Designing an antibody against ribonuclease P protein component 4

How can an antibody grip a surface where positively charged side chains sit beside exposed hydrophobic ones, on strands bordered by loops rich in cysteine? That is the problem posed by this site on ribonuclease P protein component 4, from the TACK group of archaea. Every complex here is a model, and every binding outcome is a prediction drawn from it.

The target sequence: MRELARERIDILFNMAVKVYPHNKELARRYVFLAFKIAMRARIRIPRRWRWRYCKKCFSPMIPGVNALVRIKPKGESYIVIHCLDCGNIYRIPLKRRDRGR

The starting antibody Fv: VH: EVQLQQSGAELVRPGALVKLSCKASGFTNNNYQMHWVKQRPEQGLEWIGWINTGTRKTIYDPRFRGKASITADTSSNTAYLQLSSLTSEDAAVYYCATLDIRYGYGLAYWGQGTTLTVSA VL: DIQMTQSPSSLFASLGGKVTITCKASQDIDDILAWFQHKPGKGPRLLIHYASNLQPGIPSRFSGSGSGRDYSFSISNLEPEDIATYYCLQTYKGGTFGGGTKLEIK

Backbone model:
């Protein structure tokens, strides 16, 4: 049950990235559906997708296409992601220990 | 190369409505965020707003709400600036501009400008 | 809404000299600030993006610096072609131009 949900979430995110240049609204529907599947299955979105979509507008966030990504080195290092589809900005702290995947 | 082609000069009467266009072509990085800028010599450059041409989300400077309406045709990569209840203060050159995502948040590409004249 | 205070409004300088223009934002804008050159009869030209990054093809005598709310733009080794009005623009939240700085050279 949960393994099937994770597989479907990955498929939907990959489809969203592929269709985004041709149909932004369909891409957002795929991301939103992946989010709903995770909610119904009571699982978290896999880490590889966690910052790959906008939580405000549900667009896939694709660096160099519709998202600006920057690392801010001052003080505590963090990543800034700007969703160009809706204008929302995310600040993601970087931990000093193991970065993980 | 990204190119922005704006509609031609407009001569309009006070109280009228005008719709200016900006067609984008030659995208290399799928940039859809289109900005509109007003230029008057004594007032400098004024940012009006932007539209995402794919989703039609808009953001305006508060000074242009009720004056300006930004729309887009997603199939033709064309953005529009509509100005209503025209006065002499609306006479200006209007630019569209967009960013090159390779170079951050700067507005790297500009249209040639559209001159709007308001006269009786 | 974010306000941008640009200083000075005008400058007189000598050829070969250096000028510095400042922009102050009403809040932190995460270095999302650009500098433009605007000449009569032409559209604006992007010189610097992301506070300090020089656009391709722009001479290195143009420079930008700053962070947070406080940003500076400098032109060294001034040339006659630098006669223009210069603007900062924030696009962190919506957009706001500074009031502009008219540069004249003698």
């Amino acid at each position: 049950m949960r393994e099937l949900a994770r597989e479907r979430i990955d498929i939907l995110f990959n489809m969203a990235v592929k269709v985004y240049p041709h149909n932004k609204e369909l891409a957002r529907r795929y991301v939103f559906l992946a989010f709903k599947i995770a909610m119904r299955a009571r699982i978290r979105i896999p880490r590889r997708w966690r910052w790959r979509y906008c939580k405000k507008c549900f667009s896939p966030m694709i660096p160099g296409v519709n998202a600006l990504v920057r690392i801010k080195p001052k003080g505590e290092s963090y990543i800034v992601i700007h969703c160009l589809d809706c204008g929302n900005i995310y600040r993601i702290p970087l931990k000093r220990r193991d970065r993980g995947r | 190369e990204v190119q922005l082609q704006q509609s031609g000069a407009e001569l309009v009467r006070p109280g009228a409505l005008v719709k200016l266009s900006c067609k984008a072509s030659g995208f290399t990085n799928n940039n859809y965020q289109m900005h509109w800028v007003k230029q008057r010599p004594e007032q400098g450059l004024e940012w009006i707003g932007w539209i995402n041409t794919g989703t039609r989300k808009t953001i305006y400077d508060p000074r242009f709400r009720g004056k300006a309406s930004i729309t887009a045709d997603t199939s033709s990569n064309t953005a529009y600036l509509q100005l209503s209840s025209l006065t002499s203060e609306d006479a200006a050159v209007y630019y569209c501009a967009t960013l090159d995502i390779r170079y951050g948040y700067g507005l790297a590409y500009w249209g040639q400008g559209t001159t709007l004249t308001v006269s009786a | 809404d974010i306000q941008m205070t640009q200083s000075p409004s005008s400058l007189f300088a000598s050829l070969g000299g250096k000028v510095t223009i400042t922009c102050k934002a009403s809040q932190d804008i995460d270095d999302i600030l650009a500098w433009f050159q605007h000449k009569p009869g032409k559209g604006p030209r992007l010189l610097i993006h992301y506070a300090s990054n020089l656009q391709p093809g722009i001479p290195s005598r143009f420079s930008g610096s700053g962070s947070g709310r406080d940003y500076s733009f400098s032109i060294s080794n001034l040339e006659p072609e630098d006669i223009a009005t210069y603007y900062c623009l924030q696009t962190y939240k919506g957009g706001t131009f500074g009031g502009g700085t008219k540069l004249e050279i003698k």

Numbering runs sequentially along each chain. Antibody residues are marked heavy or light, and all others belong to the target. Each trial changes the incumbent, the best design so far.

1. Heavy N30 in CDR-H1 has no steady contact, while heavy Y105 in CDR-H3 packs against L68 and H82 and hydrogen-bonds to H82. What does heavy N30→T/Y105→R do to recognition of the target? Predicted recognition looks essentially the same, and the starting design stays. The threonine's backbone bonds to K24. The arginine keeps the H82 contacts and trades L68 for I89 and a bond to the G87 backbone. Light I32 gains packing on H82, while light D30 loses a backbone bond to K72, so gains and losses may cancel.

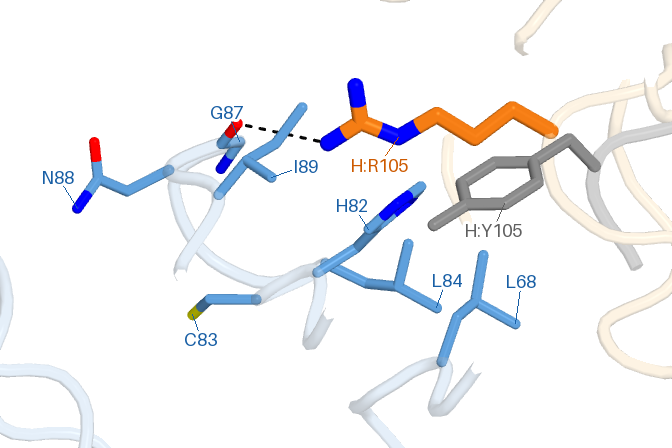
Heavy Y105→R near L68, H82, G87 and I89, with the old side chain gray, the new one orange and target residues blue. Dashes in these pictures mark polar contacts in a single prediction; the text goes by what most predictions agree on, which may be fewer bonds.

2. Heavy N30 still has no steady partner. Is heavy N30→R an improvement over the incumbent? No, it is predicted to be on par, and it is set aside. The arginine only grazes K24, and light D30 again loses its backbone bond to K72. This position probably lies too near the rim to matter much.

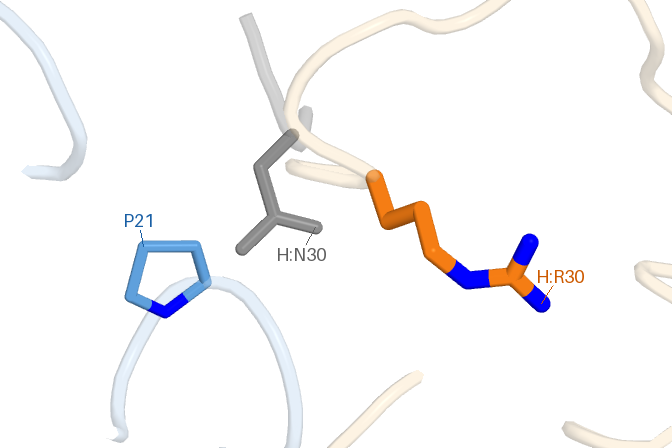
Heavy N30→R near P21, with the old binder laid onto the new pose.

3. Heavy G104 in CDR-H3 just brushes L68, and light D31 in CDR-L1 forms a salt bridge with K72. What is the binding consequence of heavy G104→I with light D31→T? Predicted binding is reduced, and the incumbent stands. The variant finds no reliable pose. Isoleucine may crowd or stiffen the loop, and threonine cannot form the salt bridge, but the two effects cannot be separated.

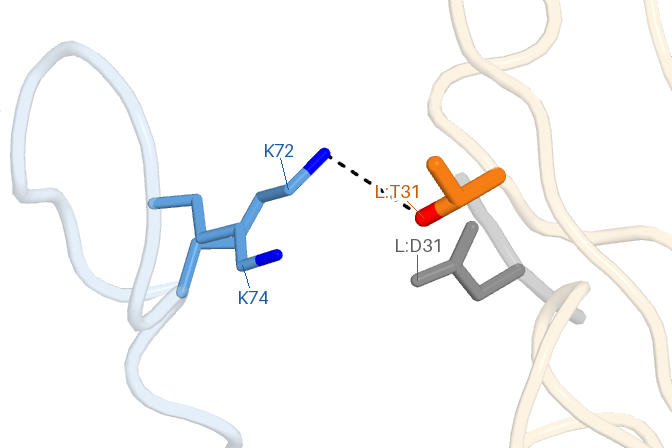
Light D31→T beside K72 and K74.

4. Light I32 in CDR-L1 makes no lasting contact. In which direction does light I32→Y shift affinity? Upward; predicted affinity rises, and this variant becomes the incumbent. The tyrosine packs against H82 and I89 and hydrogen-bonds to H82. Its long ring and polar tip seem to span a gap that isoleucine leaves open. Heavy Y105 also gains packing on L84, and light D30 swaps its backbone bond from K72 to R70 and adds a salt bridge with R70.

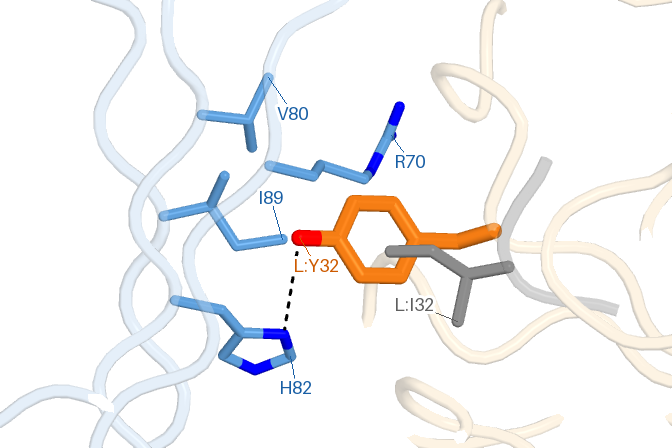
Light I32→Y among R70, V80, H82 and I89.

5. Heavy I59 in CDR-H2 makes only glancing contact with C86. After heavy I59→W, does the antibody bind more or less avidly? Less avidly, the model suggests, so the incumbent stays. The large ring merely skims C86 and G87. Elsewhere, heavy N31 gains packing on N66, heavy N52 on D85 and heavy K57 on C86, so the contacts do not explain the decline.

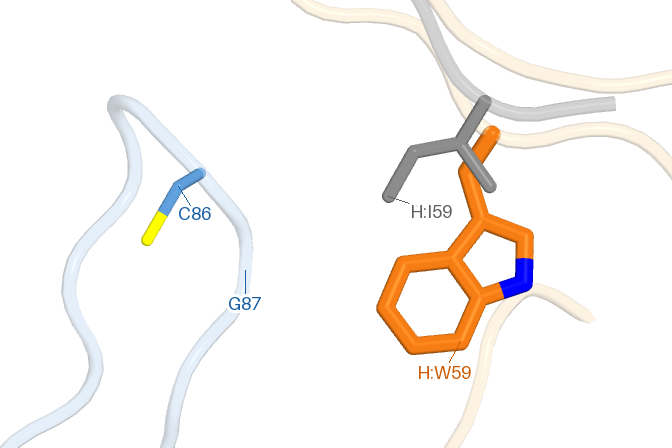
Heavy I59→W beside C86 and G87.

6. Light Y92 in CDR-L3 lies against I89 and R91 and hydrogen-bonds to R91. Where does light Y92→K belong: stronger binder, weaker binder or no change? It is predicted to be a much weaker binder and is discarded. No convincing pose emerges. The likely cost is the loss of a flat ring that covers both residues, perhaps worsened by placing a positive charge beside R91.

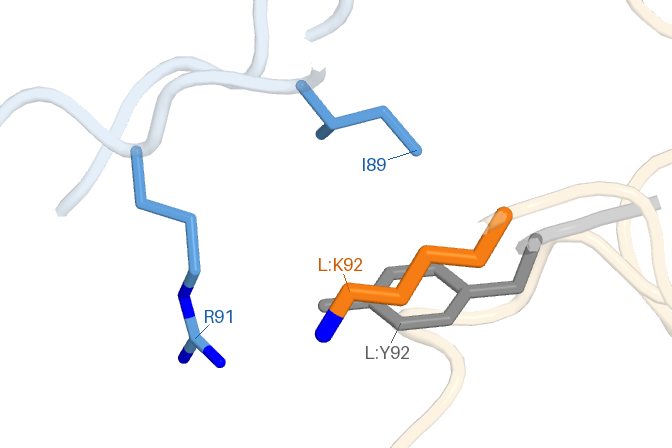
Light Y92→K beside I89 and R91.

7. Heavy N31 in CDR-H1 hydrogen-bonds to Y20 and D85 and rests against K24. Light Y32 packs on H82 and I89 and bonds to H82. How does heavy N31→V with light Y32→W affect recognition? Predicted recognition suffers badly, and neither change is kept. The complex cannot be modelled with confidence. Valine has no polar group for those bonds, and tryptophan is bulkier than tyrosine and lacks its hydroxyl. Either or both could be responsible.

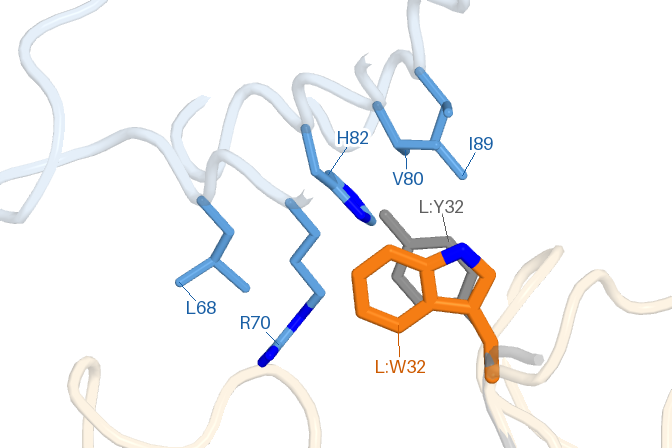
Light Y32→W among L68, R70, V80, H82 and I89.

8. Light D30 in CDR-L1 forms salt bridges with R70, K72 and R91, a hydrogen bond to Y78 and a backbone bond to R70. Does light D30→N improve on the incumbent? No, it is predicted to be a large step backward, and the aspartate stays. The variant has no dependable pose. Asparagine keeps nearly the same shape but drops the charge, which suggests that this basic cluster needs a negative partner.

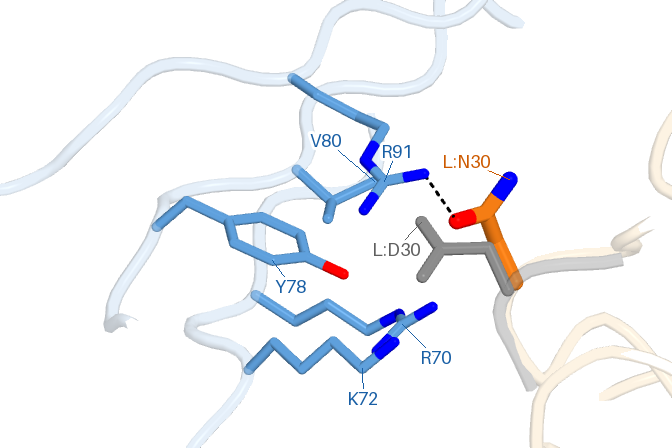
Light D30→N among R70, K72, Y78 and R91.

9. Heavy I59 lightly touches C86, and heavy L99 in CDR-H3 packs against L84. What follows for binding from heavy I59→W/L99→F? Predicted binding is enhanced, and both changes enter the incumbent. The tryptophan still only grazes C86, while the phenylalanine takes over the packing on L84. The tryptophan alone does worse on the same background in trial 5, so the gain appears to depend on the phenylalanine, alone or in partnership with it. A broader ring may cover the exposed leucine more fully.

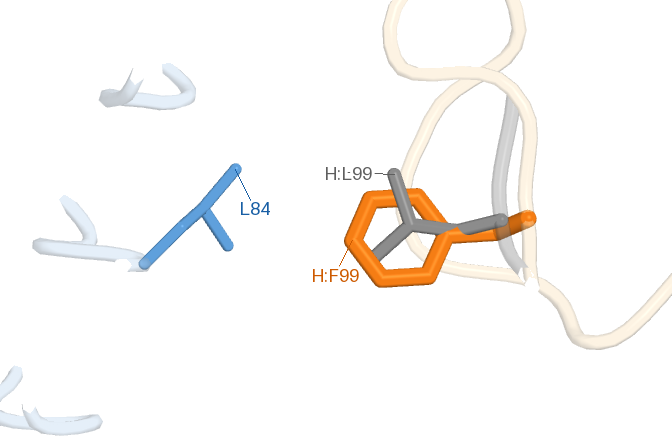
Heavy L99→F beside L84.

10. Heavy K57 in CDR-H2 now has only faint contact with C57, D85 and C86. Which way does heavy K57→Q move affinity? Upward; affinity is expected to rise, and the change is carried forward. The glutamine hydrogen-bonds to the D85 backbone and packs against D85 and C86. A shorter, neutral amide seems to settle onto this loop better than a flexible lysine, even with an acidic residue close by.

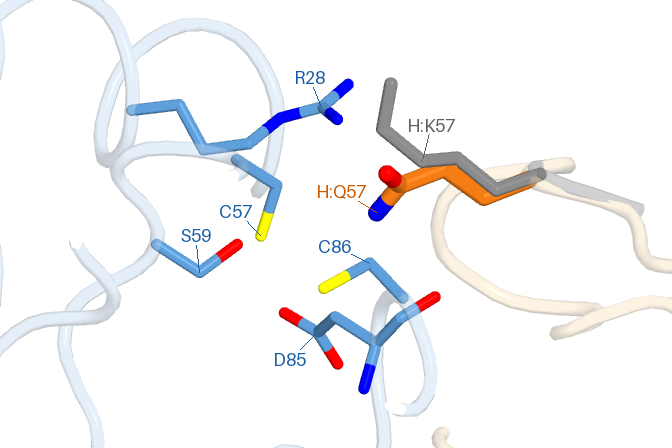
Heavy K57→Q near R28, C57, D85 and C86.

11. Heavy N52 in CDR-H2 hydrogen-bonds to the L84 backbone, and light Y92 retains its packing on I89 and R91 and its bond to R91. After heavy N52→F with light Y92→D, is binding more or less avid? Far less avid, by prediction, and the incumbent holds. No trustworthy pose is found. Phenylalanine cannot make the side-chain hydrogen bond, and aspartate gives up the ring, although its charge might seem to suit R91. This trial cannot divide the blame.

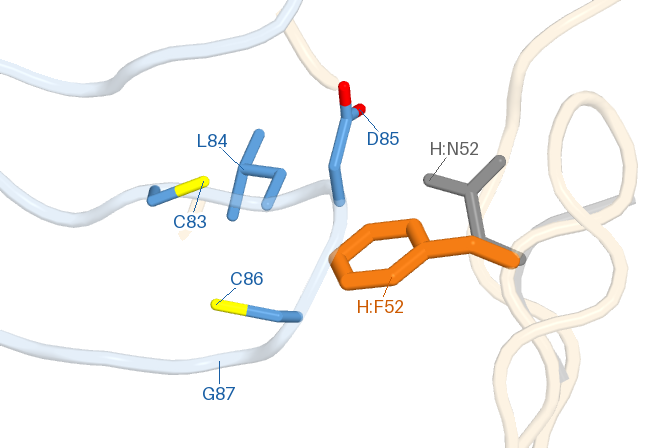
Heavy N52→F near L84, D85 and C86, with the variant laid onto the earlier design's pose.

12. Light Y32 now packs against R70, H82 and I89 and bonds to H82. Does light Y32→V give a stronger binder, a weaker one or no change? A much weaker binder is predicted, so the tyrosine remains. Valine makes no steady contact, and heavy N31 loses its packing on Y20. Like the original isoleucine, this branched side chain appears too short to reach the strands, and it offers H82 no hydrogen bond.

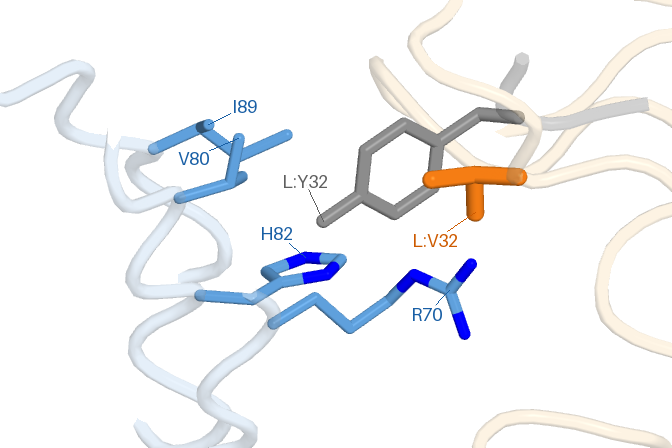
Light Y32→V near R70, V80, H82 and I89.

13. Light D31 still pairs with K72 in a salt bridge. What is the effect of light D31→K on recognition? Computed recognition suffers severely, and the change is dropped. The model settles on no credible pose. Reversing the charge probably turns attraction into repulsion. The setback in trial 3, which also removes this aspartate, fits a need for negative charge here.

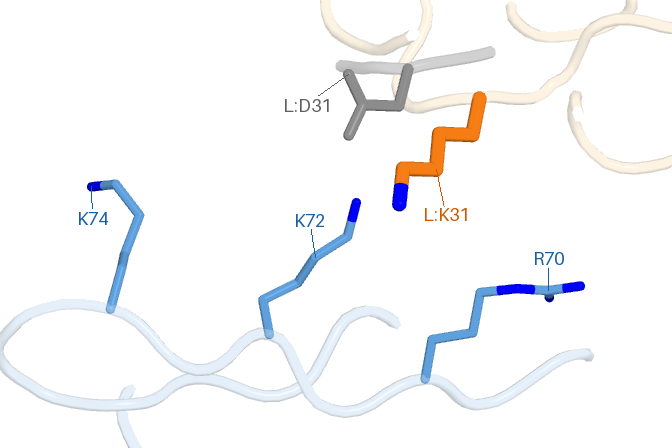
Light D31→K near R70, K72 and K74.

14. Heavy N52 holds the L84 backbone through a hydrogen bond. Is heavy N52→I an improvement over the incumbent? No, it is a large predicted step backward, and the asparagine stays. No pose can be assigned with confidence. Isoleucine is close in size but nonpolar, so it likely leaves the backbone group without a partner.

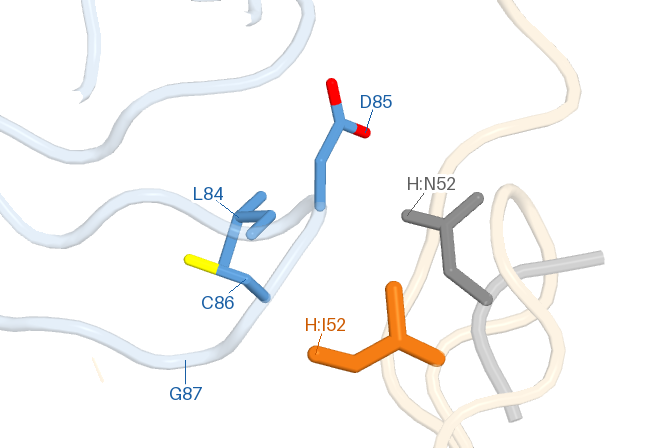
Heavy N52→I near L84, D85, C86 and G87.

15. Heavy N52 again starts out bonded to the L84 backbone. What does heavy N52→R mean for binding? Predicted binding is sharply reduced, and the incumbent is retained. The arginine forms a salt bridge with D85, packs on L84 and D85, and bonds to the V65 backbone. However, the bond to L84 is gone, and heavy N31 loses its contacts with Y20, V65 and N66. The long side chain seems to displace its neighbour. Taken together, the substitutions here suggest that the position needs to be both compact and polar.

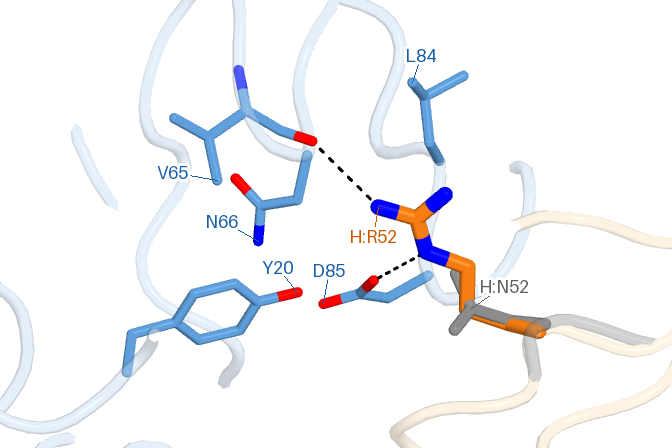
Heavy N52→R among Y20, V65, N66, L84 and D85.

The best design comes from trial 10 and carries light I32→Y and heavy K57→Q/I59→W/L99→F. It is predicted to bind far better than the starting antibody, with moderate confidence in the modelled interface.

Its sequence: VH: EVQLQQSGAELVRPGALVKLSCKASGFTNNNYQMHWVKQRPEQGLEWIGWINTGTRQTWYDPRFRGKASITADTSSNTAYLQLSSLTSEDAAVYYCATFDIRYGYGLAYWGQGTTLTVSA VL: DIQMTQSPSSLFASLGGKVTITCKASQDIDDYLAWFQHKPGKGPRLLIHYASNLQPGIPSRFSGSGSGRDYSFSISNLEPEDIATYYCLQTYKGGTFGGGTKLEIK

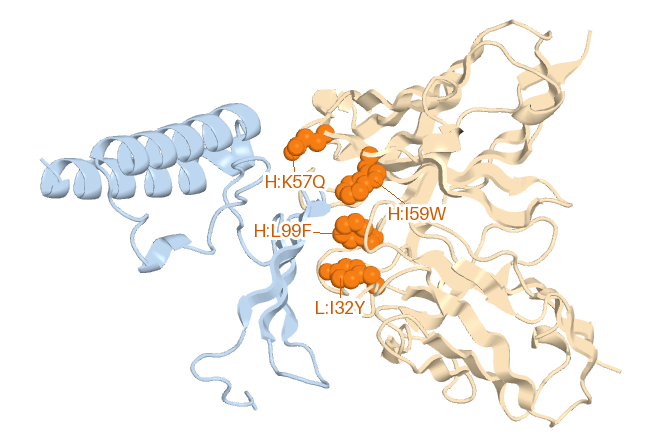
The whole final complex, with the target pale blue, the binder pale orange and side chains that differ from the start as orange spheres.

What does this target want from a binder? On the basic patch of R70, K72 and R91, the predictions favor aspartates at light 30 and 31. Across H82, I89 and R91, they favor tyrosines at light 32 and 92, each supplying a ring and a hydrogen bond. Along the loop from L84 to G87, they favor amides at heavy 52 and 57 that bond to the backbone, and phenylalanine at heavy 99 against L84, tested only alongside heavy W59.

Heavy Q33, W50 and I101 and light Y50 also contribute contacts but are untested, and heavy N31 is changed only in a pair. Heavy 30 looks tolerant, and heavy 105 accepts arginine in one paired trial.

The predictions argue against neutralising light 30, putting lysine at light 31 or 92, and shortening light 32. They also argue against hydrophobic or long side chains at heavy 52, even one that gains a salt bridge.